# Designing an antibody Fv against a DUF465 domain-containing protein

The target, a DUF465 domain-containing protein from Acidobacteriota: MASAVREQLLAHNDEFRRLSHEHTQYAQRLDSLTSKRYLSEDEKVEEVRLKKLKLRLKDEMEKLELQYKEQHHVA

The starting Fv, numbered sequentially along its heavy (H:) and light (L:) chains: VH: QVQLLQSGAELVRPGASVTLSCKASGYTSRDPYYHWVKQTPVRGLDWIGAFDTFDGKTASNQKVKGRAILTADKSSSTAYMELRSLTSEDSAVYYCTRMPRNPDETVWGTGTTVTVSS VL: DVLMTQTPLSLPVSLGGQASISCRSSQSLVDSSGETYLEWYLQKPGQSPKLLIYKVSNRVSGVPDRFSGSGSGTDFTLKISRVETEDLGVYYCFQISEGSSTFGGGTKLEIK

A model of the two together, with the target as the first chain:
């Protein structure tokens, strides 16, 4: 369900594409950090920051998905 | 099979440089770090440094004095250590190792012997 | 750099006996999150090092419970009860951190 709406937004909405790219980049960095045995102090701060940014991007993308569904009467 | 395959033994002259390689095979952890460790009979294990393959940053101990250059090639899953301006003090076995968050996934290479003939 | 002082340098024991190895750091190993990244490795003759204990006291999978780590701050101990021939080799403590990762000088465990 979300994948069809997401595909349309990726194809036609520049802001959604930007948010999606940023979310992927933050997710990849976060995965790298969480796979390490030891984090430096700067990396600990970065990990917290990335978790918050990733959540914010997810919320913004979901807002755009809901707007699309309302405009196109998607169930 | 997780393995770190290290390059073969090196015999080098004082003042030269050597580059050691460490190829990861079967490694599934997303830990981006390669660590390098020196071993001599007198000093035992001595941590040299690490390279972060995600962002290209390095860390190294103070004793290396910037003589160790750590790099990696992501496409071949191979880490490298170039050690410059060699002296007899650099004769040792050199290990690469990966130390991911899950300690059960810790892996060490088989080591590369470097002999610097004076 | 953090200095790690390991004692004794050589530790002869009887089979079935107990061994105790000390490791001291020049400064506290407690990080800003309250974690202590202190590890113990065993290197058997002709082999690469093998991790036994992580975060002071946690055994890696497959390590027998006769190996125990303890300590805090600057003083750490590895104890081995009922020593077996497979336990022989050189033991190293290791503090892991970005700019100051350091091994102790090693302790050779050998049979009397």
């Amino acid at each position: 369900m979300a994948s069809a709406v997401r595909e349309q937004l990726l194809a036609h909405n520049d802001e959604f594409r930007r948010l999606s790219h940023e979310h992927t980049q933050y997710a990849q960095r976060l995965d790298s950090l969480t796979s390490k045995r030891y984090l430096s102090e700067d990396e600990k701060v970065e990990e917290v920051r990335l978790k918050k940014l990733k959540l914010r991007l997810k919320d913004e993308m979901e807002k755009l998905e809901l707007q699309y569904k309302e405009q196109h009467h998607v169930a | 099979q997780v393995q770190l395959l290290q390059s073969g033994a090196e015999l080098v002259r004082p003042g030269a440089s050597v580059t050691l390689s460490c190829k990861a095979s079967g490694y599934t952890s997303r830990d981006p770090y390669y660590h390098w460790v020196k071993q001599t009979p007198v000093r035992g294990l001595d941590w040299i440094g690490a390279f972060d393959t995600f962002d290209g940053k390095t860390a190294s101990n103070q004793k290396v004095k910037g003589r160790a250059i750590l790099t990696a090639d992501k496409s071949s899953s191979t880490a490298y250590m170039e050690l410059r301006s060699l002296t007899s003090e650099d004769s040792a076995v050199y290990y690469c190792t990966r130390m991911p968050r899950n300690p059960d996934e810790t892996v060490w290479g088989t080591g590369t012997t470097v002999t610097v003939s004076s | 750099d953090v200095l790690m002082t390991q004692t004794p340098l050589s530790l002869p024991v009887s089979l079935g006996g107990q061994a105790s190895i000390s490791c001291r750091s020049s400064q506290s190993l407690v990080d800003s999150s309250g974690e202590t990244y202190l590890e113990w490795y065993l290197q058997k003759p002709g082999q690469s090092p093998k991790l036994l204990i992580y975060k002071v006291s946690n055994r890696v999978s497959g390590v027998p419970d006769r190996f125990s780590g303890s300590g805090s701050g600057t003083d750490f101990t590895l104890k081995i009860s009922r020593v077996e021939t497979e336990d022989l080799g050189v033991y190293y403590c290791f503090q892991i951190s970005e700019g100051s990762s350091t091994f102790g000088g090693g302790t050779k465990l050998e049979i009397k």

All structures and outcomes here are computed predictions, and none has been tested by experiment.

## Candidate 1

Problem: L:Ser32 hydrogen-bonds to target Glu41 and Lys44, and L:Ile96 rests against target Arg37. What do L:p.Ser32Gly and L:p.Ile96Asn do?

Solution: The candidate is inferior by the score, so the starting design remains the parent. L:Gly32 only grazes the serine's partners, and L:Asn96 contacts target Tyr38 instead of Arg37. Either loss could be responsible.

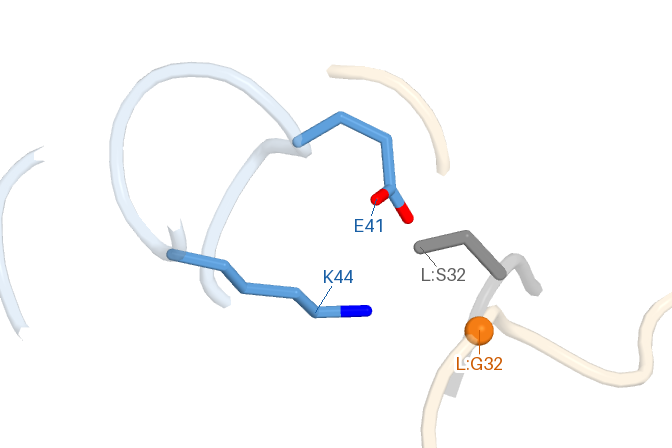
L:p.Ser32Gly, with the old residue gray, the new one orange, and target Glu41 and Lys44 blue. In every panel, a dashed line is a polar contact in that particular model; some don't hold up in repeat predictions, and the text doesn't count them.

## Candidate 2

Problem: H:Arg101 lies against target Thr34 and Ser35, while L:Glu39 forms a salt bridge with target Arg37. How do H:p.Arg101Tyr and L:p.Glu39Arg fare?

Solution: They are predicted to be strongly deleterious. The complex cannot be modelled reliably, so no contacts explain this, though L:Arg39 might repel target Arg37.

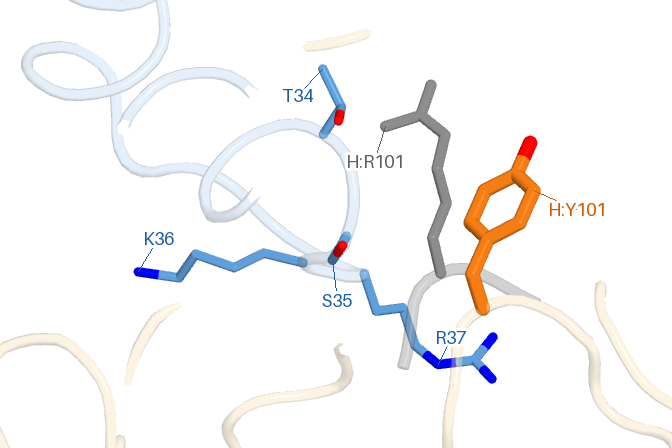
H:p.Arg101Tyr beside target Thr34 through Arg37.

## Candidate 3

Problem: H:Asp31 touches target Ser35, and L:Ser97 brushes target Tyr38. What follows from H:p.Asp31Gln and L:p.Ser97Gly?

Solution: Superior by the score, this candidate becomes the parent. H:Gln31 meets target Ser32 and makes a backbone hydrogen bond to Ser35, while L:Gly97 stays peripheral. H:Ser29 gains hydrogen bonds to target Asp31 and Ser35, although H:Arg30 loses its salt bridge to that aspartate. Removing a negative charge near target Asp31 may help the loop settle on the helix, but neither substitution is tested alone.

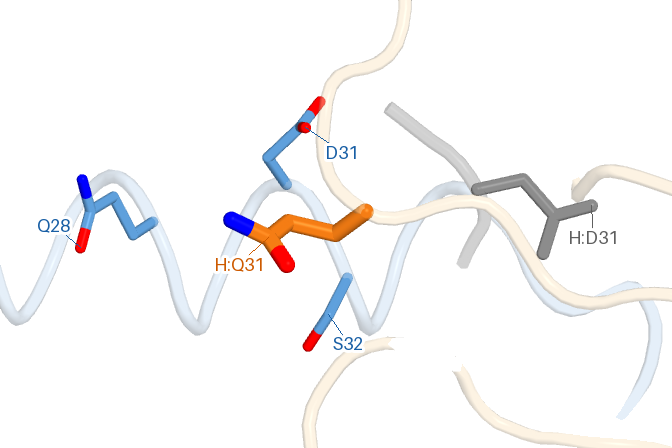
H:p.Asp31Gln near target Gln28, Asp31 and Ser32, with the old binder overlaid on the new pose.

## Candidate 4

Problem: H:Met99 touches target Arg37 and pairs with its backbone, while L:Ser33 scarcely reaches target Lys44. What about H:p.Met99Phe with L:p.Ser33Leu?

Solution: The pair is predicted to be deleterious. H:Phe99 keeps the methionine's contacts and L:Leu33 leans on target Lys44, but H:Ser29 and H:Tyr33 lose contacts with target Ser35. The added bulk may displace neighbouring loops.

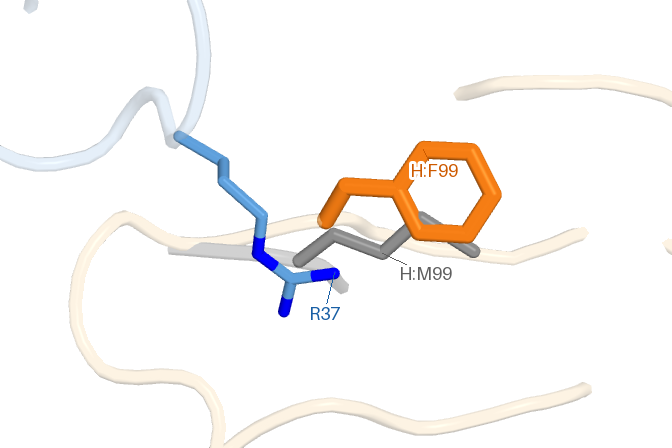
H:p.Met99Phe beside target Arg37.

## Candidate 5

Problem: L:Ser33 skims target Lys44, and L:Ile96 contacts target Arg37. What happens with the smaller side chains of L:p.Ser33Ala and L:p.Ile96Val?

Solution: The predicted effect is neutral, and the parent stays. L:Ala33 has no lasting contact, while L:Val96 touches target Arg37 and Tyr38. Valine apparently supplies much the same branched, nonpolar surface as isoleucine.

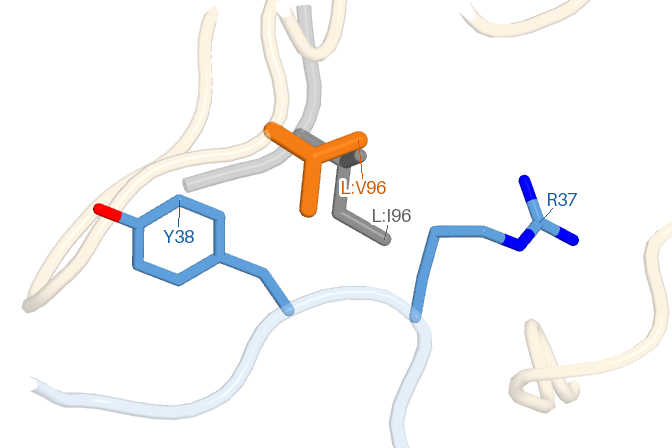
L:p.Ile96Val with target Arg37 and Tyr38.

## Candidate 6

Problem: H:Asp52 and L:Glu39 form salt bridges with target Lys36 and Arg37, respectively. Where do H:p.Asp52Tyr and L:p.Glu39Pro lead?

Solution: This candidate is far inferior by the score. No dependable binding geometry emerges. Removing both acidic partners is a plausible cause, and proline could also distort the light-chain backbone.

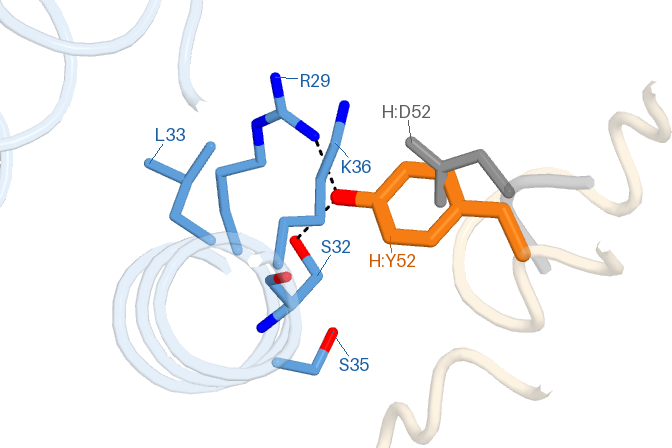
H:p.Asp52Tyr near target Arg29, Ser32 and Lys36.

## Candidate 7

Problem: L:Ser32 hydrogen-bonds to target Glu41, and L:Tyr37 lies against target Arg37 and Tyr38. What comes of adding charges through L:p.Ser32Asp and L:p.Tyr37Arg?

Solution: The substitutions are predicted to be neutral and are not kept. L:Asp32 makes a backbone hydrogen bond to target Glu41, while L:Arg37 touches target Tyr38 and bonds to the Leu39 backbone. Each also approaches a like charge, target Glu41 and Lys44 respectively, which may offset any gain.

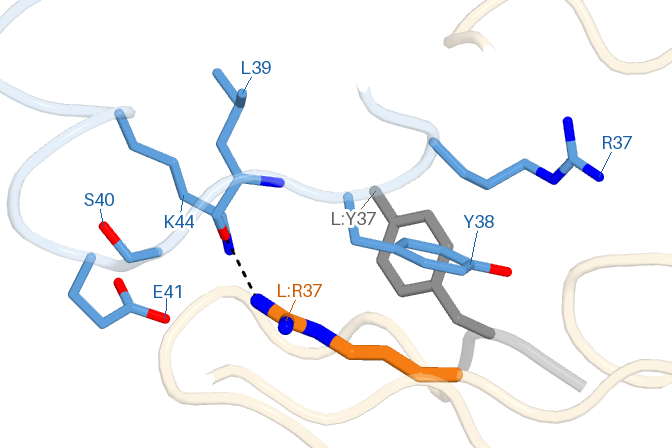
L:p.Tyr37Arg near target Tyr38, Leu39 and Lys44.

## Candidate 8

Problem: H:Phe54 covers target Arg29 and Ser32, while H:Pro100 touches target Ser35 and makes a backbone hydrogen bond to Arg37. How do H:p.Phe54Leu and H:p.Pro100Leu compare?

Solution: By the score, they are far inferior. H:Leu54 retains only target Ser32, H:Leu100 retains only the backbone bond, and H:Ser29 loses its hydrogen bonds. Losing the aromatic face, proline's rigidity or both may shift the binder along the helix.

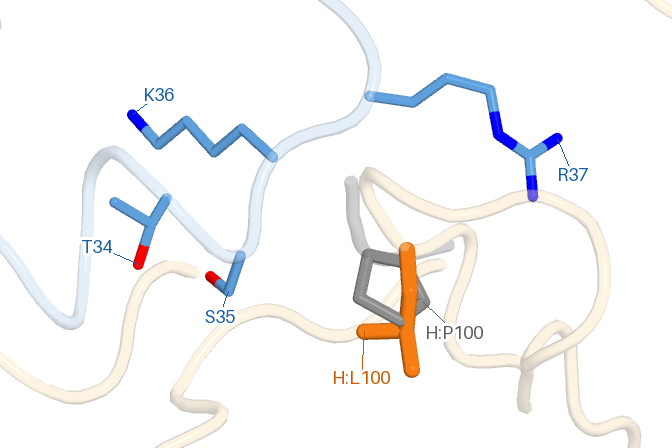
H:p.Pro100Leu alongside target Thr34 through Arg37.

## Candidate 9

Problem: Again H:Phe54 rests on target Arg29 and Ser32, and H:Pro100 meets target Ser35 and Arg37. What about H:p.Phe54Ala and H:p.Pro100Met?

Solution: A strongly deleterious effect is predicted. H:Ala54 hardly reaches the helix, and although H:Met100 preserves proline's contacts, H:Ser29 and H:Gln31 lose hydrogen bonds. Keeping local contacts seems insufficient when another loop loosens.

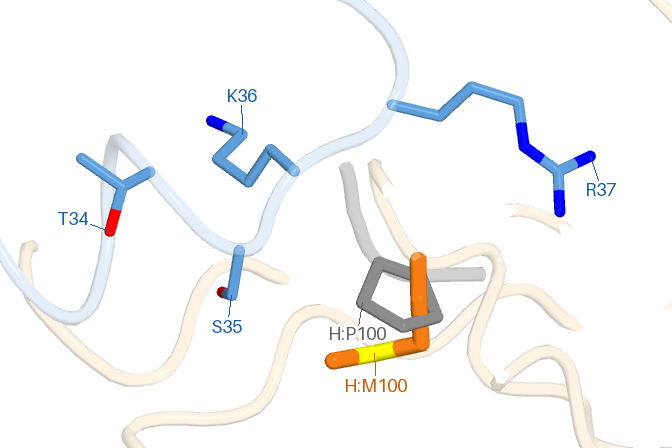
H:p.Pro100Met alongside target Thr34 through Arg37.

## Candidate 10

Problem: L:Ser33 and L:Gly97 only brush target Lys44 and Tyr38, respectively. What do L:p.Ser33Gly and L:p.Gly97Phe bring?

Solution: The candidate is comparable by the score, leaving the parent in place. L:Gly33 makes no stable contact, and L:Phe97 settles against target Tyr38. Light-chain contacts with target Arg37 and Ser40 are lost, perhaps cancelling that gain.

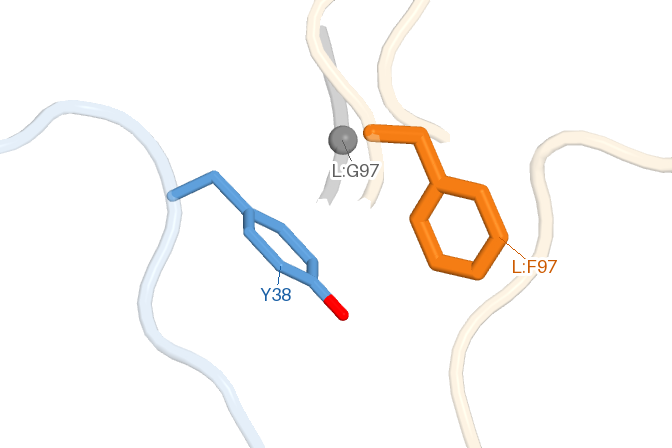
L:p.Gly97Phe beside target Tyr38.

## Candidate 11

Problem: H:Asp52 pairs with target Lys36 near Glu43, and H:Pro100 contacts target Ser35 and Arg37. What results from H:p.Asp52Asn and H:p.Pro100Ile?

Solution: Together they are predicted to be strongly deleterious. Uncharged H:Asn52 loses the salt bridge, H:Ile100 keeps only the backbone bond to target Arg37, and the H:Ser29 hydrogen bonds disappear. Lost charge and altered loop shape are both plausible causes.

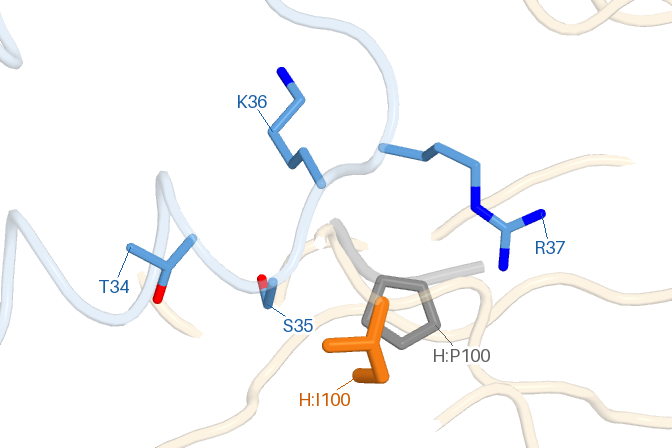
H:p.Pro100Ile alongside target Thr34 through Arg37.

## Candidate 12

Problem: H:Gln31 contacts target Ser32 and Ser35, while L:Asp31 touches target Tyr38 and forms a salt bridge with Lys44. How do H:p.Gln31His and L:p.Asp31Phe perform?

Solution: Predicted to be neutral, they are not carried forward. H:His31 reproduces glutamine's contacts, and L:Phe31 keeps target Tyr38. The salt bridge to target Lys44 therefore looks dispensable here.

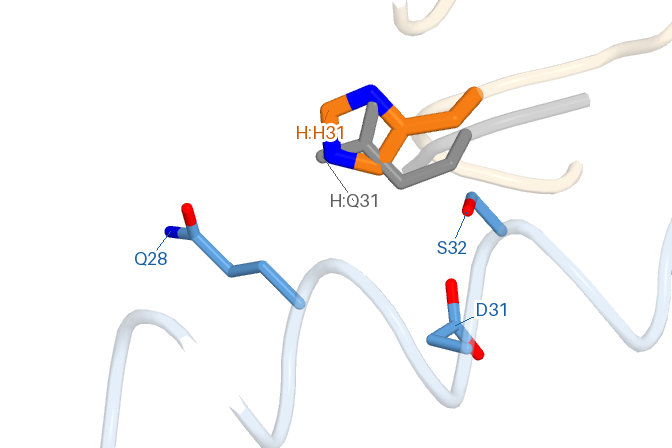
H:p.Gln31His near target Gln28, Asp31 and Ser32.

## Candidate 13

Problem: H:Arg101 bonds to the target backbone at Leu33, Thr34 and Lys36 and forms a salt bridge with Glu47. H:Thr106 hydrogen-bonds to target Arg37. What do H:p.Arg101Thr and H:p.Thr106Gln do?

Solution: The result is inferior by the score. H:Gln106 keeps its bond, and H:Thr101 engages the target backbone from Thr34 to Lys36 but misses Leu33 and Glu47. H:Ser29 also loses its bond to target Ser35. Threonine may be too short, though its effect is not isolated.

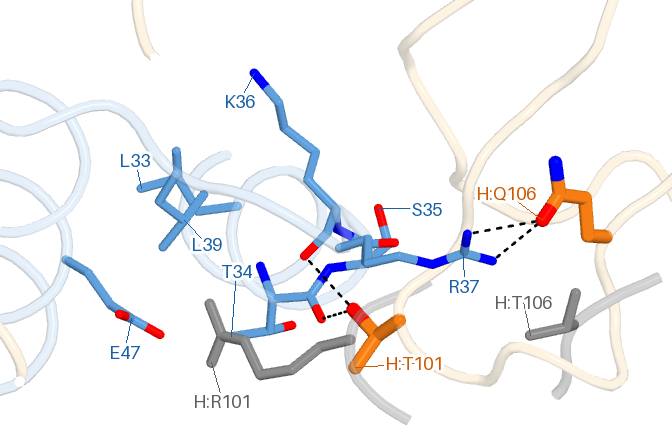
H:p.Arg101Thr and H:p.Thr106Gln with target Leu33 through Arg37, Leu39 and Glu47.

## Candidate 14

Problem: H:Gln31 meets target Ser32 and Ser35, and L:Gly97 grazes target Tyr38. What follows from H:p.Gln31Phe and L:p.Gly97Thr?

Solution: A neutral effect is predicted, so the parent stands. H:Phe31 keeps those contacts and adds target Gln28, while L:Thr97 remains marginal. The hydrogen bond to target Ser35 uses backbone, which may explain the tolerance for different side chains.

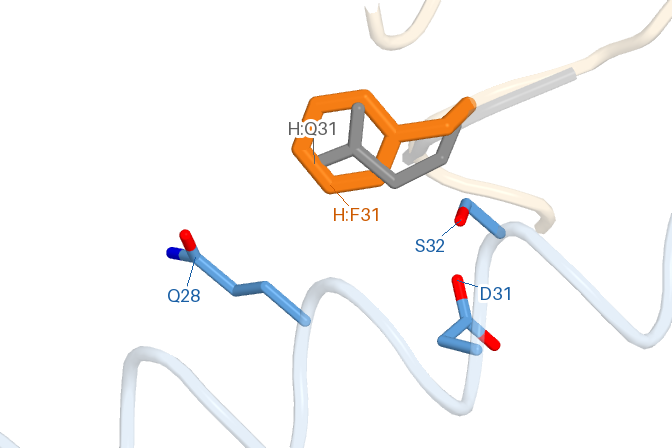
H:p.Gln31Phe near target Gln28, Asp31 and Ser32.

## Candidate 15

Problem: H:Ser29 hydrogen-bonds to target Asp31 and Ser35, and H:Phe54 covers target Arg29 and Ser32. How do H:p.Ser29Lys and H:p.Phe54Met fare?

Solution: They are predicted to be deleterious. H:Lys29 touches target Asp31 without a salt bridge or serine's hydrogen bonds, while H:Met54 keeps the ring's partners. The missing bonds are a likely cause, although the missing ring may contribute.

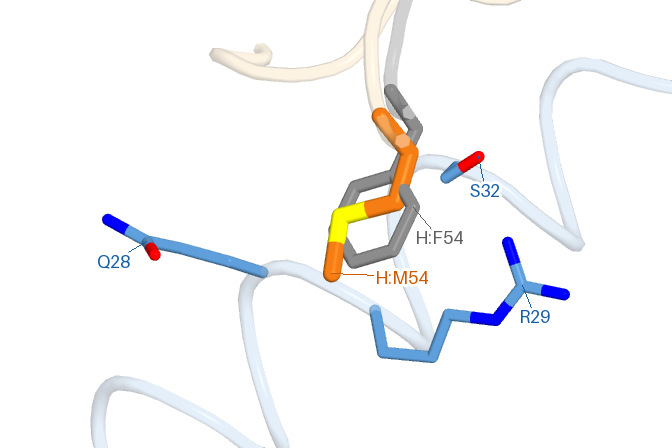
H:p.Phe54Met with target Gln28, Arg29 and Ser32.

## Candidate 16

Problem: H:Phe54 lies on target Arg29 and Ser32, while H:Arg101 reaches target Leu33, Thr34, Lys36 and Glu47. What happens with H:p.Phe54Tyr and H:p.Arg101Gln?

Solution: The pair is predicted to be beneficial, making this candidate the parent. H:Tyr54 preserves the ring's contacts. H:Gln101 keeps bonds to the target backbone at Leu33 and Thr34 and hydrogen-bonds to Glu47. It also removes a positive charge near target Lys51, which may relieve repulsion, but the credit cannot be divided between the substitutions.

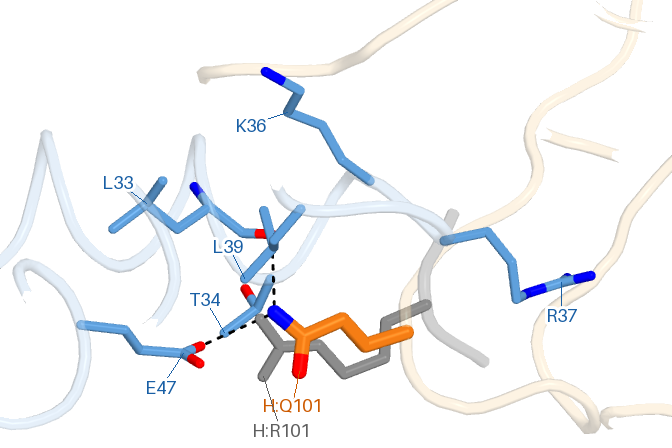
H:p.Arg101Gln with target Leu33, Thr34, Lys36 and Glu47.

## What this target wants

Candidate 16 is the best overall, far superior to the start by the score, with a confidently predicted interface. It carries H:p.Asp31Gln, H:p.Phe54Tyr, H:p.Arg101Gln and L:p.Ser97Gly.

Its sequence: VH: QVQLLQSGAELVRPGASVTLSCKASGYTSRQPYYHWVKQTPVRGLDWIGAFDTYDGKTASNQKVKGRAILTADKSSSTAYMELRSLTSEDSAVYYCTRMPQNPDETVWGTGTTVTVSS VL: DVLMTQTPLSLPVSLGGQASISCRSSQSLVDSSGETYLEWYLQKPGQSPKLLIYKVSNRVSGVPDRFSGSGSGTDFTLKISRVETEDLGVYYCFQIGEGSSTFGGGTKLEIK

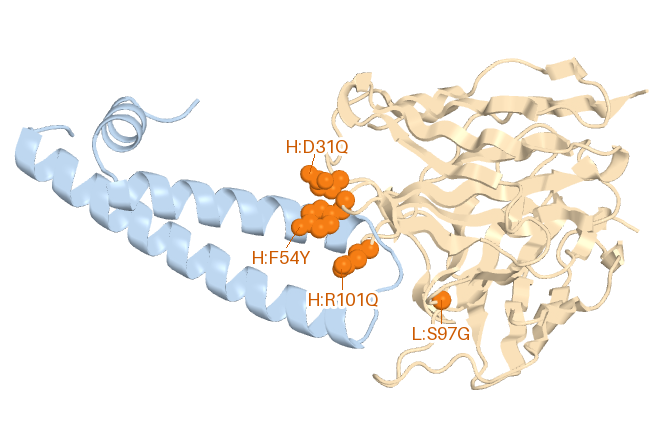
The whole final complex, with the target pale blue, the binder pale orange and side chains that differ from the start as orange spheres.

Because substitutions come in pairs, preferences at single positions are inferences. Along the target helix from Arg29 to Ser35, the predictions favor a small hydroxyl at H:29, an uncharged residue at H:31 and an aromatic ring at H:54. At H:101, they favor a neutral polar side chain long enough to reach target Leu33 and Glu47.

For the target's basic loop, they favor acidic H:Asp52 and L:Glu39 opposite Lys36 and Arg37. That arginine is also held by hydrogen bonds from H:Met99, H:Pro100 and H:Thr106, and by a branched nonpolar residue at L:96. Light-chain contacts around target Tyr38 and Lys44 tolerate more variety.

The predictions disfavor combinations that remove those acids, replace H:Pro100, take the ring from H:54 or enlarge H:99 and L:33 together. Losing the hydrogen bond between H:Ser29 and target Ser35 is a recurring warning sign, even when the substitutions lie in other loops.